User: How does this starting minibinder sit on its target, a thiol-disulfide oxidoreductase from a Paracoccaceae bacterium?

Target: MEKKLEIIYNENCPVCRFEINHYKTYAAKKNLSIKFIDLNNVDLKKWNLTKDKAAQRLYAFDQGKKYEGVSAFNILWSKMPRYKFLAFIVQIPILNKASNITYDKILAPIIYKMHLKRELKKSINAKATR

Starting binder: NKLKEKLIKLGKKLHKFLYKKFEEIVEEKLEEGPEGEKREDMKAYFEVMRLFFKIMEKLLEKAEKFSPKTIIIIILMMILAFMGFYMIMNP

This is the structural model for those sequences.
Amino acid sequence: MEKKLEIIYNENCPVCRFEINHYKTYAAKKNLSIKFIDLNNVDLKKWNLTKDKAAQRLYAFDQGKKYEGVSAFNILWSKMPRYKFLAFIVQIPILNKASNITYDKILAPIIYKMHLKRELKKSINAKATR
Amino acid sequence: NKLKEKLIKLGKKLHKFLYKKFEEIVEEKLEEGPEGEKREDMKAYFEVMRLFFKIMEKLLEKAEKFSPKTIIIIILMMILAFMGFYMIMNP
Repeated sequence: MEKKLEIIYNENCPVCRFEINHYKTYAAKKNLSIKFIDLNNVDLKKWNLTKDKAAQRLYAFDQGKKYEGVSAFNILWSKMPRYKFLAFIVQIPILNKASNITYDKILAPIIYKMHLKRELKKSINAKATR
Repeated sequence: NKLKEKLIKLGKKLHKFLYKKFEEIVEEKLEEGPEGEKREDMKAYFEVMRLFFKIMEKLLEKAEKFSPKTIIIIILMMILAFMGFYMIMNP
């Protein structure tokens, strides 16, 4: 039985939401077999993830294999004709290493902190409105 | 050496060009793009991309300390990031 590519992302993260919604729209137009899963609406035990871990990085599951961070983006891009060239380039060893360092050590932590900051602001505003 | 000097000059010129094009696209999309929450999400995405280019600028300011190989990697990373950005913004 063939398993669809599954992308675990955080719909409550503005940066993540913006980029992933672009891919969702593209995949729908091209009728691609990709499942986009909002980590906030599912039981993550199936993927052996906590909500906190799933919110810190992009995760992908393809053919029973787990991909995290840049490799999750890479497998996603490889399934989308428009982005296959990008997937190929990111797999070049030197660029793959540089991309992993940039994403894991800089961009993902900042994006996660921006998400937490926005969630805190929403909580404060909701209490103030009530 | 002369190769390294040429690479640094190329890197700084490329950064200036790509960053200019990046900000032009940002301005265009903010004028004609989505409203409301989608607009705020787009702005957040732009800030992450702007941060990336600012980091690349800082690395290029210190390029004399790096090997020619590292400078080439910086150049390639800028091109890759801009390509991804362009494709996202022009579906």

Expert: It uses its second and third helices. On helix 2, binder Glu37 and Asp41 form salt bridges with target Arg17, Met42 and Tyr45 lie against target Phe18, and Val48, Leu51, Phe52 and Ile55 cover a largely nonpolar patch. Helix 3 runs from target Ile94 and Leu95 toward target Arg82 and His22. All structures and outcomes here are predicted by a model, without experimental testing.

Each round alters the reference, meaning the best binder so far.

User: What does changing binder leucine 76 to methionine do?

Expert: The prediction is essentially unchanged. Either nonpolar side chain on helix 3 rests against target Leu95, and the reference keeps leucine.

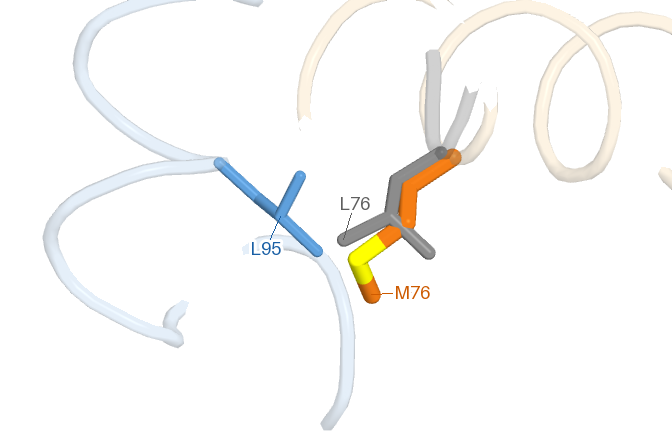
Leucine 76 to methionine beside target Leu95, with the old side chain gray, the new one orange and target residues blue. Only one of the repeated predictions is pictured each time, with dashes for its possible hydrogen bonds; the text follows the consensus of the predictions, so the two can differ.

User: And alanine 44 to methionine with methionine 87 to leucine?

Expert: The pair is neutral and is not kept. On helix 2, Met44 presses on target Pro14 and Met114, which alanine only grazes. On helix 3, Leu87 adds target Leu86 and preserves a backbone hydrogen bond to target Arg82.

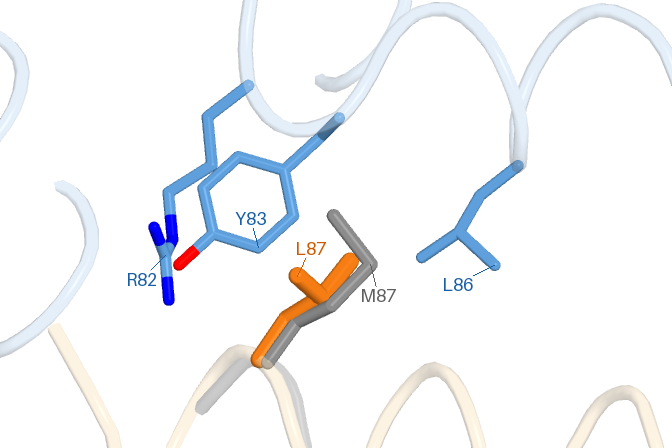
Methionine 87 to leucine, with target Arg82, Tyr83 and Leu86.

User: What about phenylalanine 52 to tryptophan with methionine 83 to isoleucine?

Expert: The calculation has no preference, so the reference stands. Position 52 still offers an aromatic ring to target Thr102, and 83 a nonpolar chain to target Phe85.

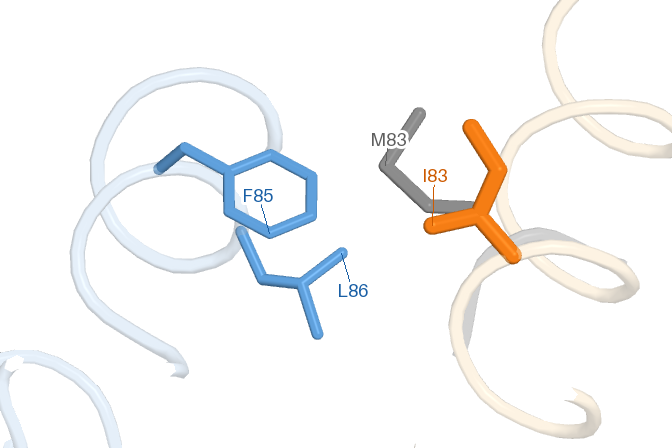
Methionine 83 to isoleucine, with target Phe85 and Leu86.

User: How does alanine 81 to proline fare?

Expert: It is a predicted gain and becomes the reference. Alanine, on helix 3, has no consistent target contact, and proline only brushes target Thr102. Elsewhere, binder Val48 gains target Ile110 and binder Phe52 gains target Ile106 and Leu107, while binder Met77 loses target Ser99. Proline restricts the backbone and can bend a helix, so it may help by reseating the binder.

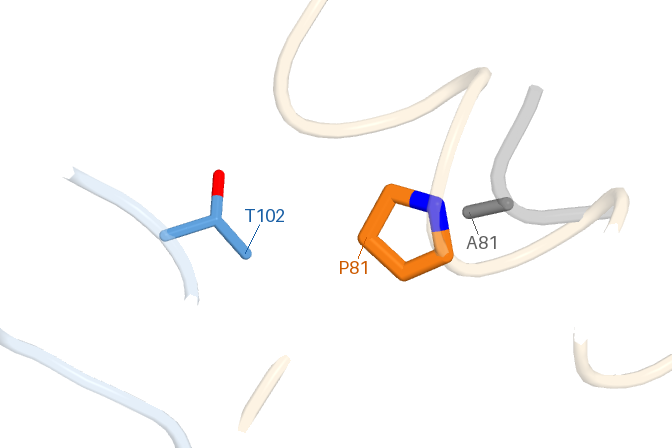
Alanine 81 to proline, with target Thr102.

User: With Pro81 in place, what about isoleucine 55 to tryptophan?

Expert: The calculation disfavors it, so isoleucine stays. Both residues meet target Ile106, leaving the loss unexplained by contacts. The bulky ring may fit this part of helix 2 poorly.

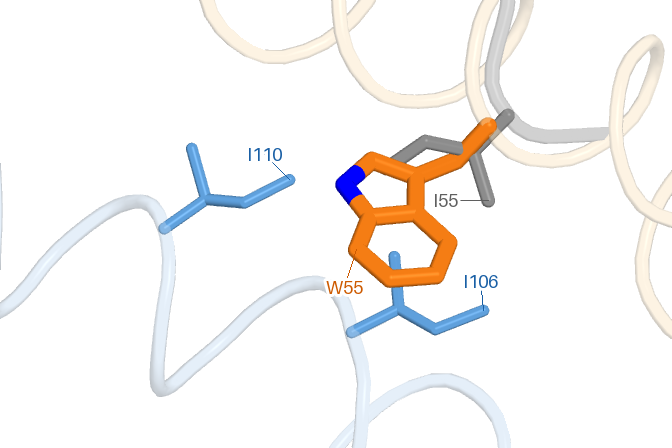
Isoleucine 55 to tryptophan, with target Ile106 and Ile110.

User: And glutamate 27 to lysine?

Expert: It makes no appreciable difference and is dropped. This charge reversal sits on helix 1, where neither residue consistently reaches the target.

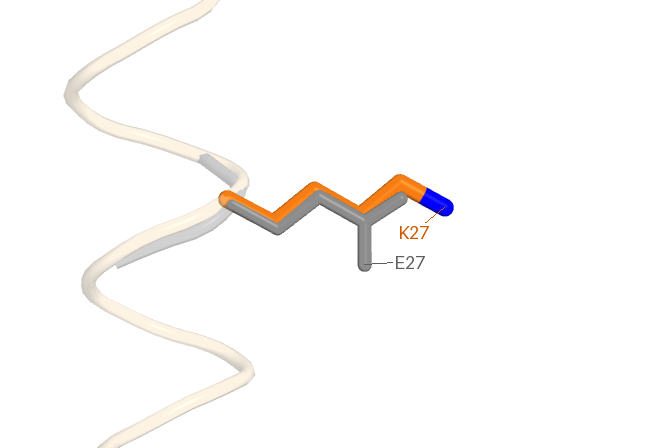
Glutamate 27 to lysine, with no target residue near enough to draw.

User: What about valine 48 to leucine with phenylalanine 52 to aspartate?

Expert: That is a predicted loss, and neither is kept. Position 48 trades target Val15, Ile110, Ile111 and Met114 for Leu107, while Asp52 loses the ring's contacts with target Thr102, Ile106 and Leu107. Binder Leu51 also leaves target Ile110. A charged carboxylate probably suits this nonpolar patch badly, but the round cannot separate the substitutions.

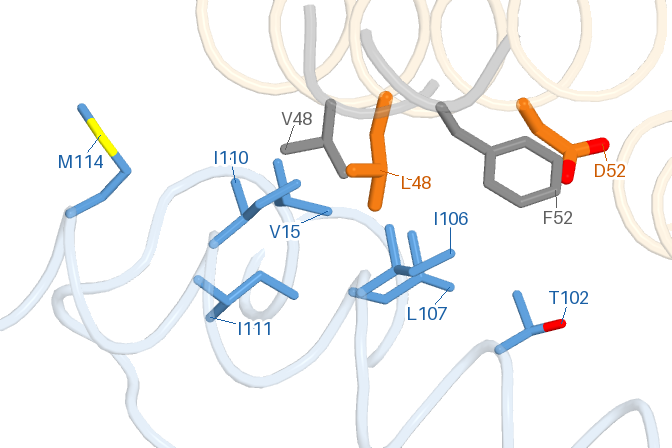
Valine 48 to leucine and phenylalanine 52 to aspartate, with target residues including Val15, Thr102, Leu107 and Ile110.

User: How about isoleucine 73 to methionine?

Expert: It comes out level, so isoleucine remains. The longer chain on helix 3 adds target Ile101 to Lys97 and Ala98, while binder Leu80 loses target Leu95.

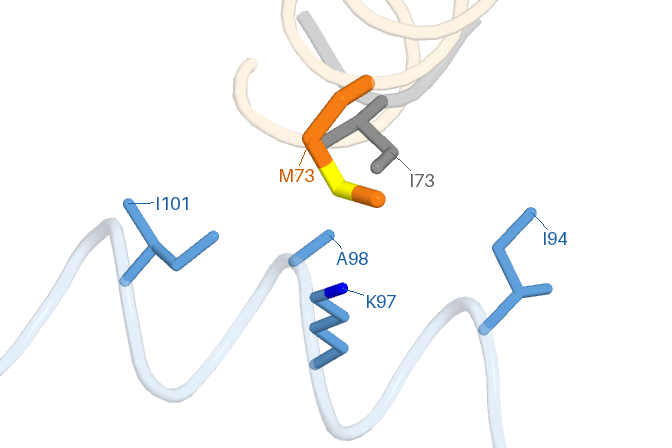
Isoleucine 73 to methionine, with target Ile94, Lys97, Ala98 and Ile101.

User: And methionine 42 to serine with alanine 44 to serine?

Expert: Neither gain nor loss is predicted, and the reference holds. Though small and polar, Ser42 still meets target Phe18, and Ser44 skims target Pro14 and Val15 as alanine does.

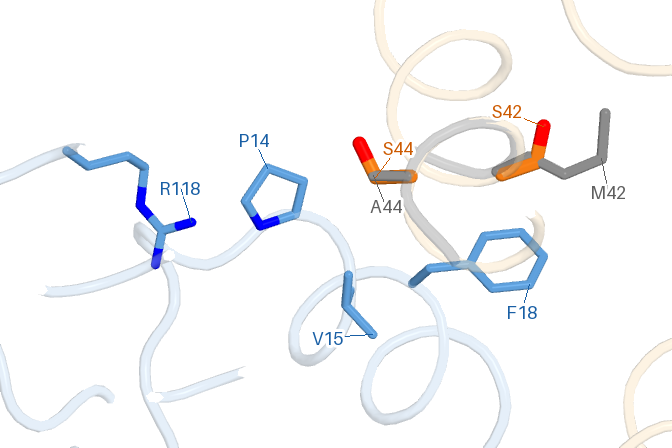
Methionine 42 and alanine 44 to serine, with target Pro14, Val15, Phe18 and Arg118.

User: What does leucine 76 to phenylalanine do?

Expert: The result is a tie, so leucine stays. The ring keeps target Leu95 but gives up target Ile94, which binder Ile73 picks up, perhaps compensating.

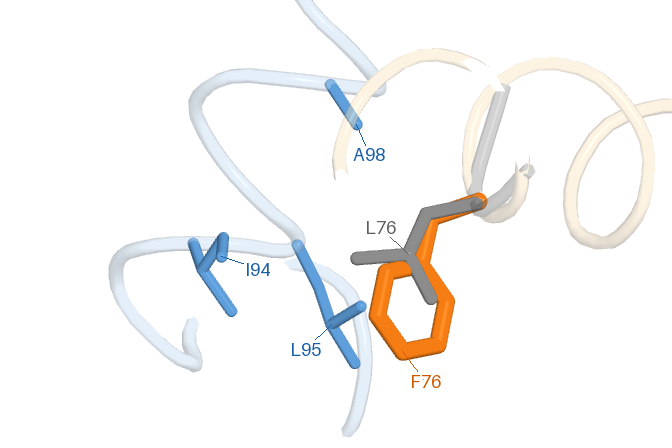
Leucine 76 to phenylalanine, with target Ile94, Leu95 and Ala98.

User: And leucine 51 to glutamate?

Expert: The calculation is indifferent, and the reference stands. Glutamate still lies against target Ile110, possibly using its nonpolar stem while the charge faces water.

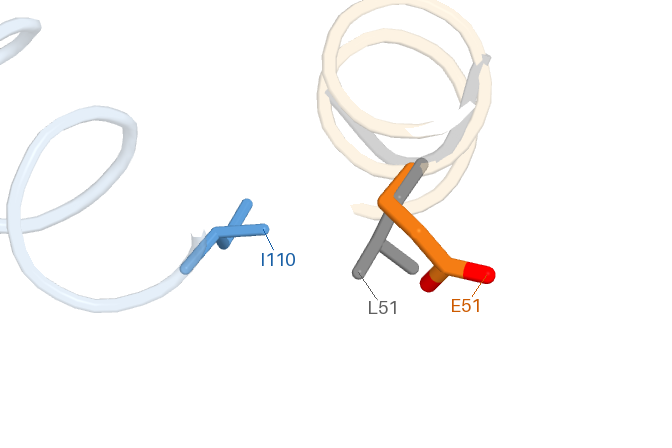
Leucine 51 to glutamate, with target Ile110.

User: What about methionine 42 to isoleucine with tyrosine 45 to methionine?

Expert: Together they change little and are set aside. Ile42 keeps target Phe18, while position 45 moves from that ring to target Val15, exchanging one nonpolar partner for another.

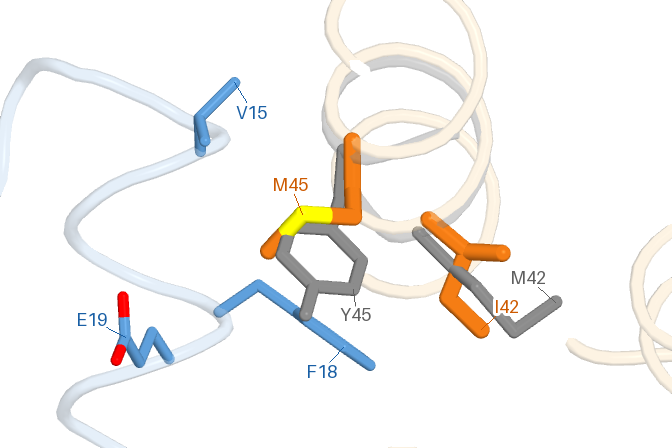
Methionine 42 to isoleucine and tyrosine 45 to methionine, with target Val15, Phe18 and Glu19.

User: How does isoleucine 88 to methionine fare?

Expert: It roughly matches the reference without replacing it. At the end of helix 3, the flexible chain retains target Glu19 and His22 and swaps target Tyr23 for Phe18.

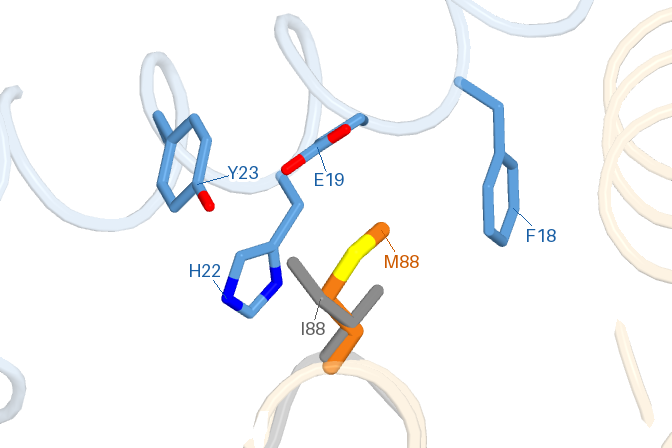
Isoleucine 88 to methionine, with target Phe18, Glu19, His22 and Tyr23.

User: And glutamate 37 to arginine with valine 48 to serine?

Expert: The prediction hardly moves, and neither is adopted. Arg37 replaces the salt bridge to target Arg17 with a like charge nearby, and Ser48 loses target Ile110 and Ile111. New contacts may offset this, including binder Ile55 with target Ile110 and binder Pro81 with target Leu107.

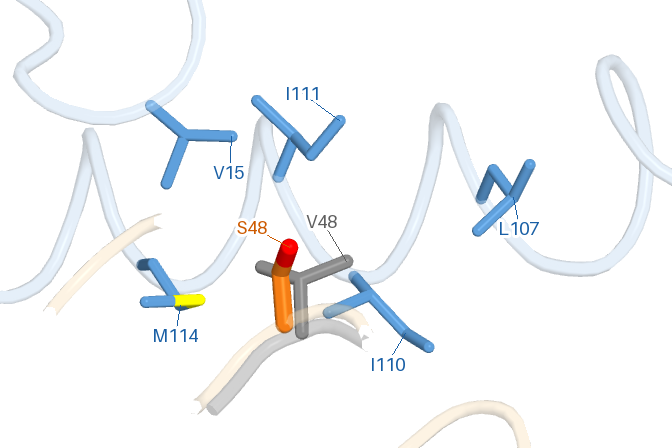
Valine 48 to serine, with target Val15, Leu107, Ile110, Ile111 and Met114.

User: What about glutamate 37 to glutamine alone?

Expert: This is also neutral, so glutamate stays. The uncharged amide only grazes target Arg17, suggesting that this salt bridge is dispensable.

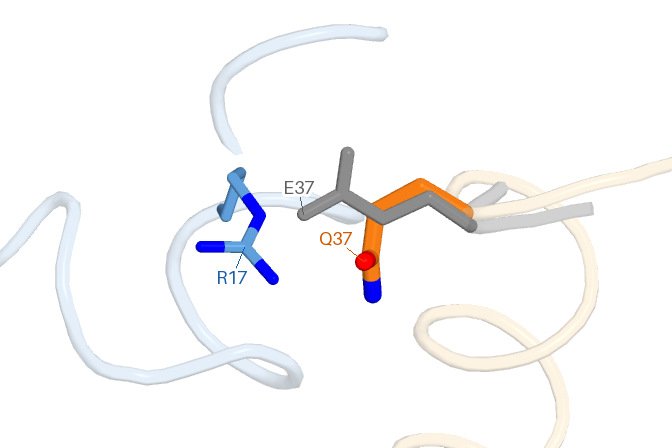
Glutamate 37 to glutamine, with target Arg17.

User: And alanine 44 to valine with isoleucine 55 to asparagine?

Expert: No clear change is predicted, and the reference holds. Val44 sits more snugly on target Pro14 and Val15. Asn55, polar but much smaller than tryptophan, keeps target Ile106, although binder Phe52 loses it.

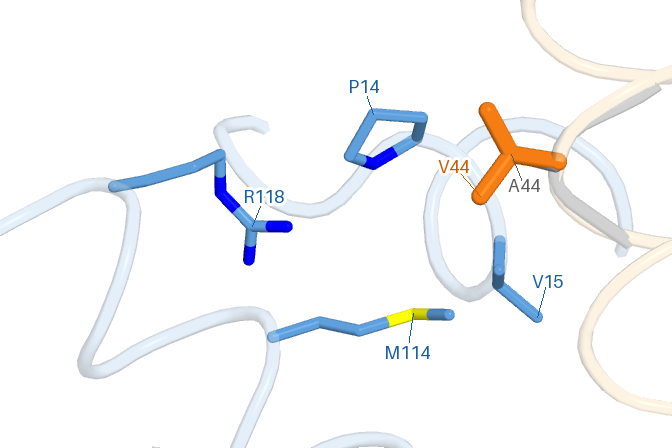
Alanine 44 to valine, with target Pro14, Val15, Met114 and Arg118.

User: What does methionine 83 to valine do?

Expert: It comes out even and is not kept. The shorter chain scarcely reaches target Leu86, so close packing from position 83 appears optional.

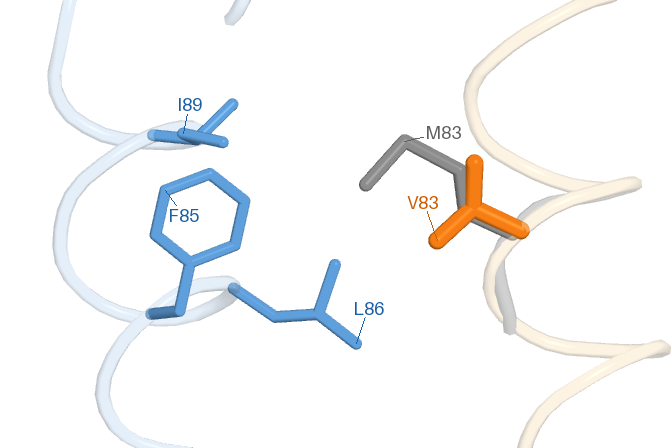
Methionine 83 to valine, with target Phe85, Leu86 and Ile89.

User: How about isoleucine 88 to alanine?

Expert: The calculation rates them alike, so isoleucine remains. Alanine gives up target Glu19 and Tyr23 and merely brushes His22, suggesting that bulk matters little here.

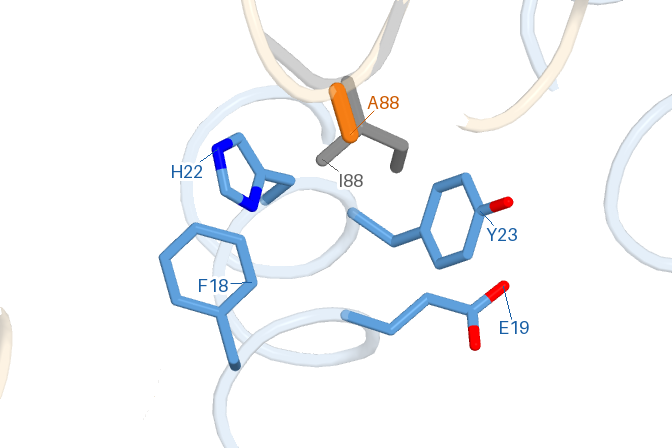
Isoleucine 88 to alanine, with target Phe18, Glu19, His22 and Tyr23.

User: And proline 68 to glutamate with glycine 84 to proline?

Expert: The pair is favored by the calculation and joins the reference. Both lie on helix 3, where position 68 has no consistent target contact either way. Gly84 only skims target Leu86, whereas proline's nonpolar ring settles against target Trp77 and Leu86. Binder Pro81 also closes on target Thr102, and binder Leu80 gains target Ala98. Pro84 plausibly fills a gap, but removing Pro68 could also alter the helix, so neither earns sole credit.

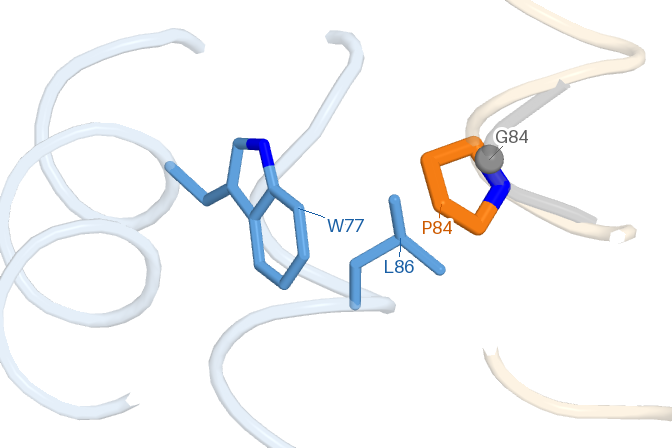
Glycine 84 to proline, with target Trp77 and Leu86.

User: Which design is best overall?

Expert: The one combining proline 68 to glutamate, alanine 81 to proline and glycine 84 to proline. It is a large predicted gain over the start, with a confidently modelled interface.

Final binder: NKLKEKLIKLGKKLHKFLYKKFEEIVEEKLEEGPEGEKREDMKAYFEVMRLFFKIMEKLLEKAEKFSEKTIIIIILMMILPFMPFYMIMNP

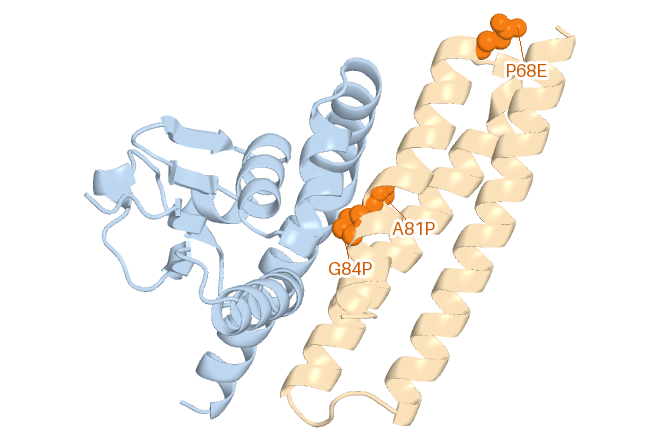
The final complex, with the target pale blue, the binder pale orange and side chains that differ from the start as orange spheres.

User: What does this target want from a binder?

Expert: The predictions favor a largely nonpolar face across two helices. On binder helix 2, Val48, an aromatic residue at 52 and a medium-sized one at 55 cover target Val15 and the stretch from Thr102 to Met114. On binder helix 3, nonpolar residues at 73, 76, 77 and 80 cover target Ile94 to Ile101, and Met87 makes a backbone hydrogen bond to target Arg82. Proline is favored at binder position 81, as is Pro84 against target Trp77 and Leu86 when paired with binder Glu68.

Binder Asp41 keeps its salt bridge to target Arg17 but is never varied, while binder positions 37, 42, 44, 51, 83 and 88 tolerate the changes tried. The predictions argue against tryptophan at 55 and against leucine at 48 combined with aspartate at 52, both of which alter the face covering the target's nonpolar patch around Ile106.